# Nanobody substitutions against an ATP synthase delta/epsilon domain

The target is the ATP synthase F1 complex delta/epsilon subunit N-terminal domain-containing protein from unclassified Candidatus Rokubacteria.

Target sequence: MTGIFKVSIFDQGRKLYDAVASQVTLPGVEGELAVLDFHGPMISLLKAGRISVDGKYLPIRQGVALVDRNELLVLVER

Starting nanobody, numbered sequentially along the chain: DVQLVESGGGSVQAGGSLRLSCAASGRNRSMGLVAWFRQAPGKEREFVVAIAWNRGRPSYADSVKGRFTISVDNAKDTVYLQMNSLKPEDTAVYYCAALGRRNPNSPWDLYWGLGTQVTVSS

Folding the sequences together gives this model.
Amino acid sequence: MTGIFKVSIFDQGRKLYDAVASQVTLPGVEGELAVLDFHGPMISLLKAGRISVDGKYLPIRQGVALVDRNELLVLVER
Amino acid sequence: DVQLVESGGGSVQAGGSLRLSCAASGRNRSMGLVAWFRQAPGKEREFVVAIAWNRGRPSYADSVKGRFTISVDNAKDTVYLQMNSLKPEDTAVYYCAALGRRNPNSPWDLYWGLGTQVTVSS
Repeated sequence: MTGIFKVSIFDQGRKLYDAVASQVTLPGVEGELAVLDFHGPMISLLKAGRISVDGKYLPIRQGVALVDRNELLVLVER
Repeated sequence: DVQLVESGGGSVQAGGSLRLSCAASGRNRSMGLVAWFRQAPGKEREFVVAIAWNRGRPSYADSVKGRFTISVDNAKDTVYLQMNSLKPEDTAVYYCAALGRRNPNSPWDLYWGLGTQVTVSS
């Protein structure tokens, strides 16, 4: 099940990323999260750090992520 | 397209309650993530709560847990934020935000409301 996550990342009024990805990590408030599994809807709060999408880094100040099935929706502040 | 309109803001004394509404207007949209943010004067915007539309487990900022409750009325396309035990530090403009799309093949779009003022006096 490689390369099947649909990732959409938004900064207030801008779409920062909108593509499929195979490896995503998030700076969760309870620790770094790897987005590898299918989950029923799970919301994770993000702290200051970097989002990684297939080796591309996006620094953030805070955010919220929804993982639902093979989709990742992220709203960040930088 | 989708338009978000907040209402229900106002002034209350500490310990009081307010209920904010965020009405989504628009046709043929699947909504995903819905969130409330707030911003006090001179401060950075702060996350308050988020919920997956129609999927009942919200996630709250620690500062509001136990006091605020989010709910969704799918029949009215409206999200509510019940705010109880209000404190002066809850004073802010409250914004709703939502990610929505026309169908599963469409990209997600981000929508913001214009905000509603909440003022909590001592």

All structures and binding effects here come from predicted complexes, not from measurements.

## S59D and L99Y

In the starting nanobody, our parent sequence, CDR2 Ser59 rests against target Ile43, and CDR3 Leu99 against target Phe10 and Leu73. Substituting both is predicted to be severely damaging, leaving no reliable binding pose. A charge beside Ile43 or a bulky ring at 99 could be responsible.

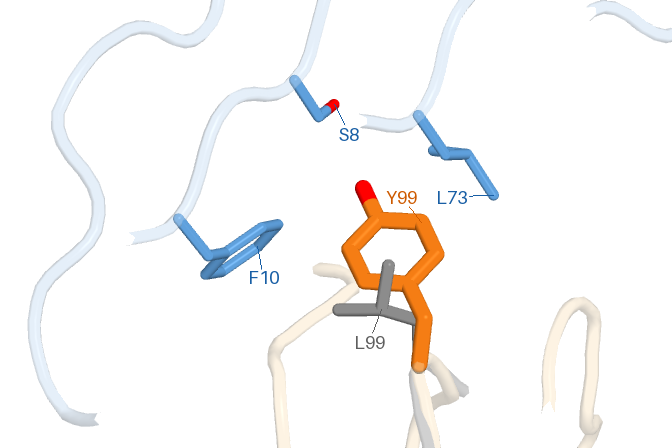
L99Y laid onto the parent's pose near Ser8, Phe10 and Leu73, with the old side chain gray, the new one orange and target residues blue, as in all close-ups. These views use one predicted model apiece and draw its polar contacts as dashes; the text follows the consensus of the predictions, so the two can differ.

## P107E

Pro107 in CDR3 only grazes target Lys15 and Asp18. Glutamate is predicted to be tolerated, without benefit, so the parent sequence stays. It forms a salt bridge with Lys15 but sits near the like-charged Asp18, and the effects may cancel.

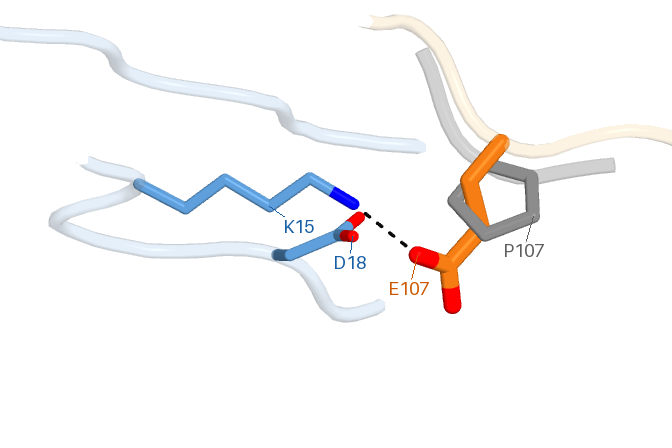
P107E beside target Lys15 and Asp18.

## I51A

CDR2 Ile51 makes marginal contact with target Ile43. The calculation is indifferent to alanine, which is not kept. The contact remains marginal, suggesting that this side chain contributes little to the interface.

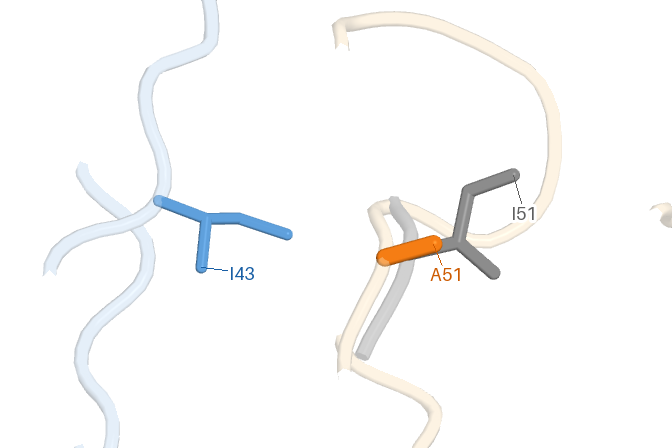
I51A near target Ile43.

## L33E and W108Y

CDR1 Leu33 leans on target Leu66. CDR3 Trp108 covers target Phe10 and Leu73 and hydrogen-bonds to Glu71 and, through backbone, to Lys15. This design is strongly disfavored by the calculation, which finds no dependable pose. Glutamate may be costly to bury against leucine, and tyrosine may not replace the larger indole, but their effects cannot be separated.

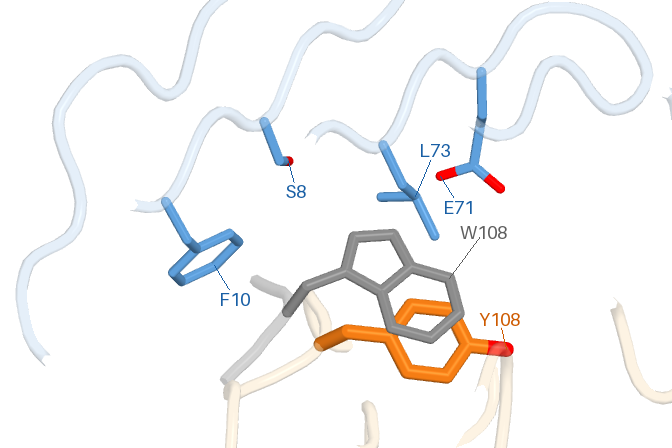
W108Y laid onto the parent's pose, with target Ser8, Phe10, Glu71 and Leu73.

## R55I and S59F

CDR2 Arg55 lies against target Pro41 and forms a salt bridge with Asp68, while nearby Ser59 meets target Ile43. With both replaced, the modelled interface deteriorates, and the pair is dropped. Ile55 keeps Pro41 but loses the bridge, and Phe59 contacts target Leu45 instead of Ile43. Either the missing charge or the added bulk might be the cost.

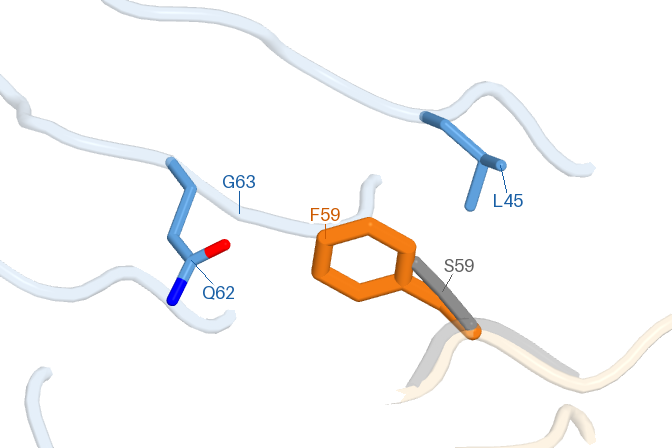
S59F with the old binder laid onto the new pose, near target Leu45, Gln62 and Gly63.

## L99Y and L110E

Leu99 contacts target Phe10 and Leu73, and its CDR3 partner Leu110 touches target Phe10, Gln12 and Leu75. The combination is computed to be highly unfavorable and is discarded.

Tyr99 adds target Leu75, while Glu110 keeps Phe10 and hydrogen-bonds to the target's Gly13 backbone. However, binder Trp108 loses its hydrogen bond to Glu71, Arg45 its backbone bond to Gln62, and Ala52 its contact with Leu66. Tyr99 now appears in two poor designs and may be too bulky, though it is never tested alone.

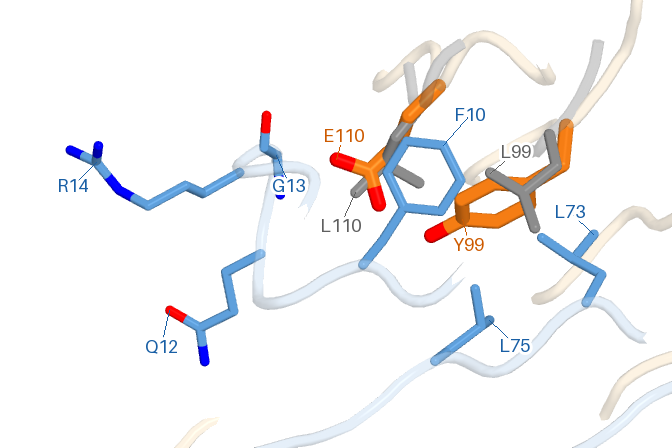
L110E and L99Y among target Phe10, Gln12, Gly13, Arg14, Leu73 and Leu75.

## R55L

This design changes only Arg55, the partner of target Pro41 and Asp68. Leucine is predicted to be harmless but no better, and is not adopted. It retains Pro41 without the salt bridge, while framework Arg45 and Phe47 gain backbone hydrogen bonds to target Arg61 and Gln62. The bridge looks dispensable, which shifts suspicion for the R55I/S59F result toward Phe59.

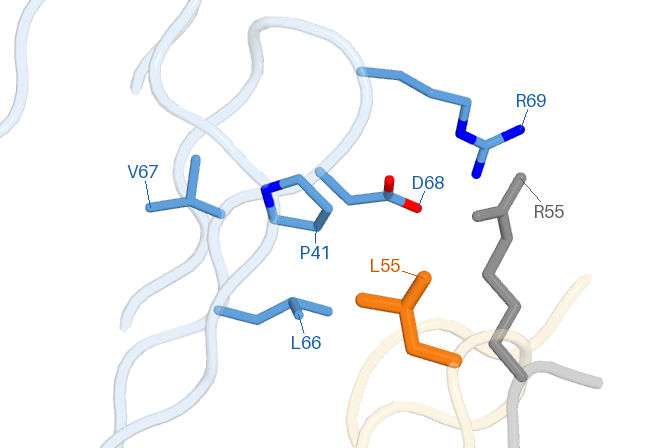
R55L with target Pro41, Leu66, Val67, Asp68 and Arg69.

## R101H

CDR3 Arg101 pairs with target Glu71 but also approaches the positive Lys6. Histidine is computed to be neutral, so arginine stays. His101 has no lasting target contact, and removing an attraction along with a repulsion may even out.

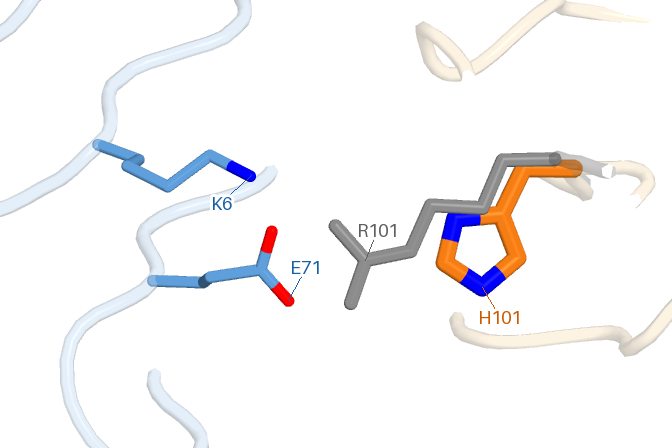
R101H with target Lys6 and Glu71.

## R55H

Histidine now replaces Arg55, beside target Pro41 and Asp68. The modelled interface scarcely changes in quality, and the parent sequence stands. His55 holds neither contact steadily, further evidence that the interface depends little on this side chain.

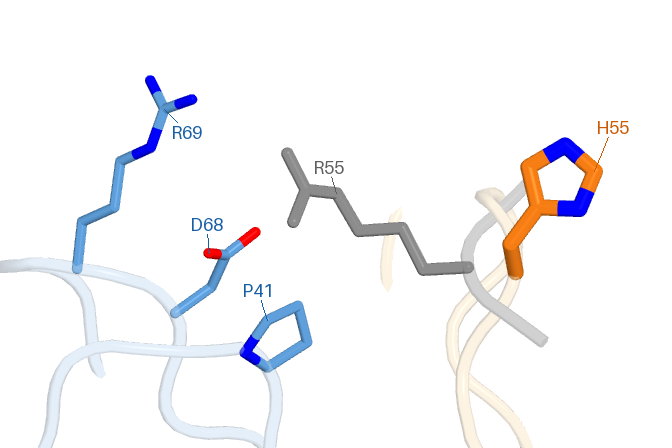
R55H near target Pro41, Asp68 and Arg69.

## I51L

Binder Ile51, at the fringe of target Ile43, becomes its isomer. The substitution is predicted to be tolerated and is not carried forward. Leucine is just as peripheral, and a new salt bridge between framework Arg45 and target Glu77 brings no overall gain.

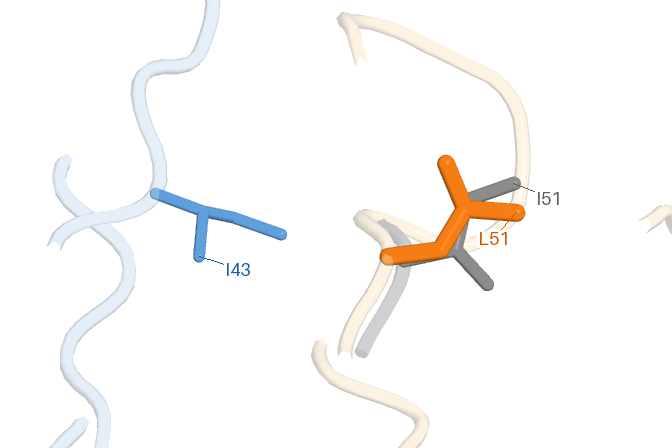
I51L beside target Ile43.

## I51Q and P104Q

Ile51 brushes target Ile43, and CDR3 Pro104 makes a backbone hydrogen bond to target Lys6. The calculation neither favors nor disfavors the two glutamines, which are left behind. Both make only glancing contact. The Lys6 bond disappears, as it does in several other neutral designs, so it probably matters little.

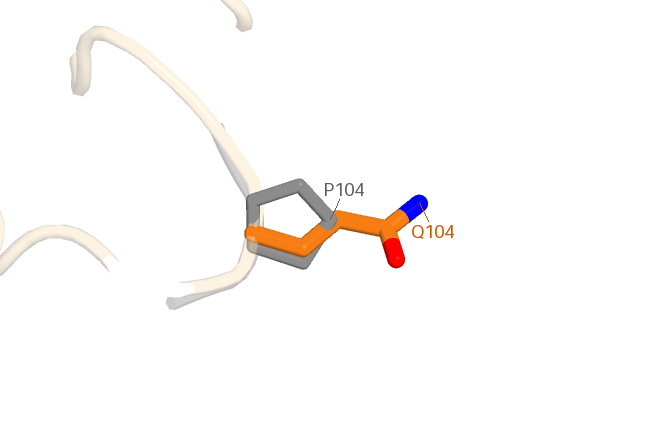
P104Q, with no target residue close enough to be drawn.

## G32M and A52T

CDR1 Gly32 skims target Leu66, while CDR2 Ala52 sits against it. Enlarging both is predicted to be harmful, and neither is kept. Met32 finds no steady partner, and Thr52 contacts target Ile43 instead of Leu66. In CDR3, Trp108 loses target Phe10 and Leu110 loses Gln12, suggesting that one or both larger residues shift the binder's seating.

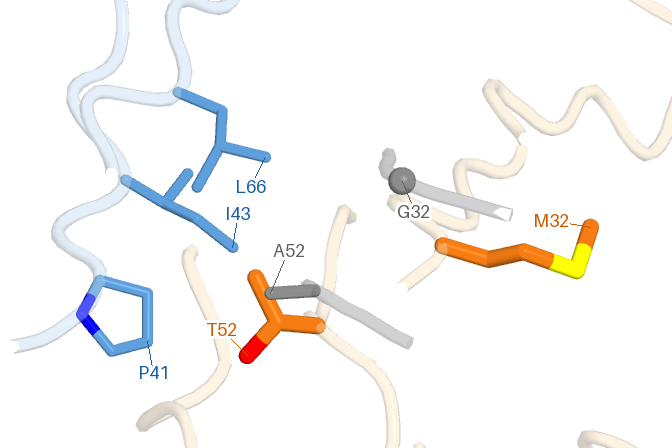
A52T and G32M with target Pro41, Ile43 and Leu66.

## D109N

CDR3 Asp109 has only faint contact with target Phe10. Removing its charge is computed to make no real difference, so the parent sequence is unchanged. Asparagine stays equally marginal, and the charge seems unimportant in this setting.

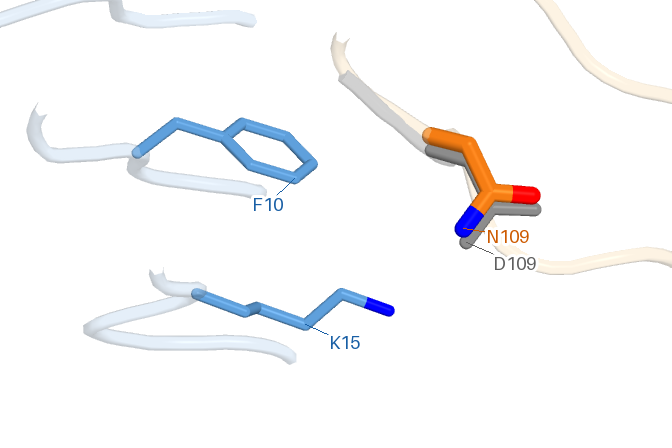
D109N near target Phe10 and Lys15.

## L33M

Binder Leu33 rests on target Leu66. Methionine is predicted to be harmless, without earning a place. Its flexible chain also reaches target Val64 and Leu75, but the contacts do not explain why this wider reach brings no gain.

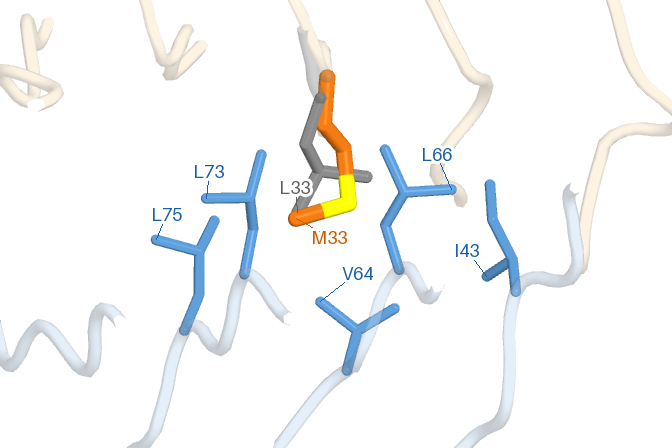
L33M among target Ile43, Val64, Leu66, Leu73 and Leu75.

## L99I and L110D

Leu99 and Leu110 share target Phe10, with the former also meeting Leu73 and the latter Gln12 and Leu75. This pair is predicted to be advantageous and becomes the new parent sequence.

Ile99 spreads across target Phe10, Leu73, Val74 and Leu75. Asp110 keeps Phe10 and hydrogen-bonds to the Gly13 backbone, while framework Phe37 loses Leu75. Glu110 made the same contacts in the unfavorable L99Y/L110E design, so the difference may lie in isoleucine fitting this hydrophobic patch better than tyrosine. Still, neither substitution is isolated, and the shorter acid could also matter.

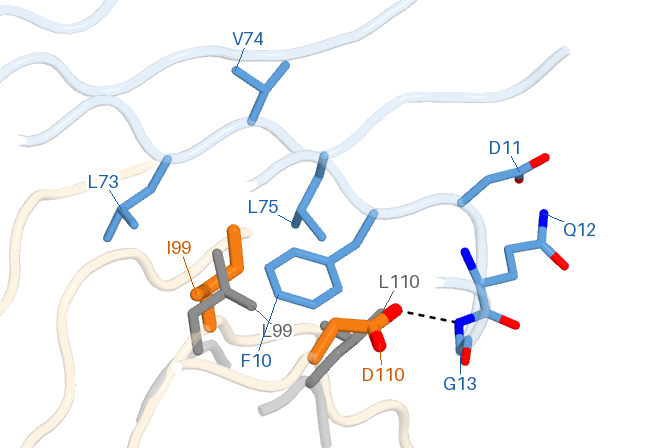
L110D and L99I with target Phe10, Asp11, Gln12, Gly13, Leu73, Val74 and Leu75.

## R57I

In the updated parent sequence, CDR2 Arg57 only grazes target Ile43. With isoleucine, the modelled interface improves, and the substitution is kept. Ile57 settles against target Pro41, whose nonpolar ring plausibly suits a compact hydrophobic partner better than a long, charged one.

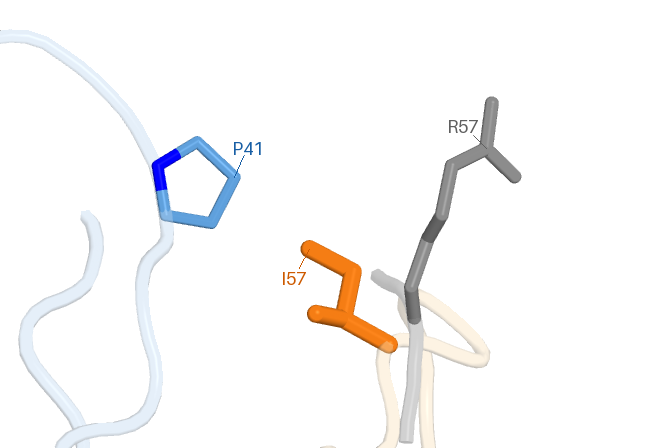
R57I beside target Pro41.

## What this target wants from a binder

The best design combines R57I, L99I and L110D. It is computed to be far more favorable than the start, although its predicted interface is only moderately confident.

Final sequence: DVQLVESGGGSVQAGGSLRLSCAASGRNRSMGLVAWFRQAPGKEREFVVAIAWNRGIPSYADSVKGRFTISVDNAKDTVYLQMNSLKPEDTAVYYCAAIGRRNPNSPWDDYWGLGTQVTVSS

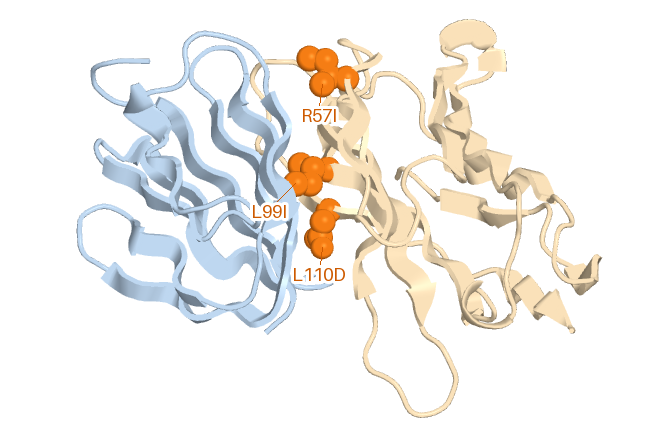
The final complex, with the target pale blue, the binder pale orange and the side chains that differ from the start as orange spheres.

The predictions favor nonpolar coverage of the target's hydrophobic strands. Binder Ile99 and Trp108 cover Phe10 and Leu73, with Ile99 extending to Val74 and Leu75. Leu33, Phe47 and the small Ala50, Ala52 and Ser59 cover the patch formed by target Ile43, Leu45, Val64 and Leu66. An aliphatic residue at 57 is favored against target Pro41.

Polar contacts surround this core: binder Asp110 with the Gly13 backbone, Trp108 with Glu71, and framework Glu44 and Arg45 with Arg61, Gln62 and Glu77, though these framework residues are never varied. Binder positions 51, 55, 101, 104, 107 and 109 tolerate the substitutions tried, and extra salt bridges do not guarantee a predicted gain.

The calculations disfavor designs with tyrosine at 99 or 108, an acid at 33 or 59, phenylalanine at 59, or larger residues at 32 and 52. Each of these warnings comes from paired substitutions, so it applies most firmly to the combinations tested.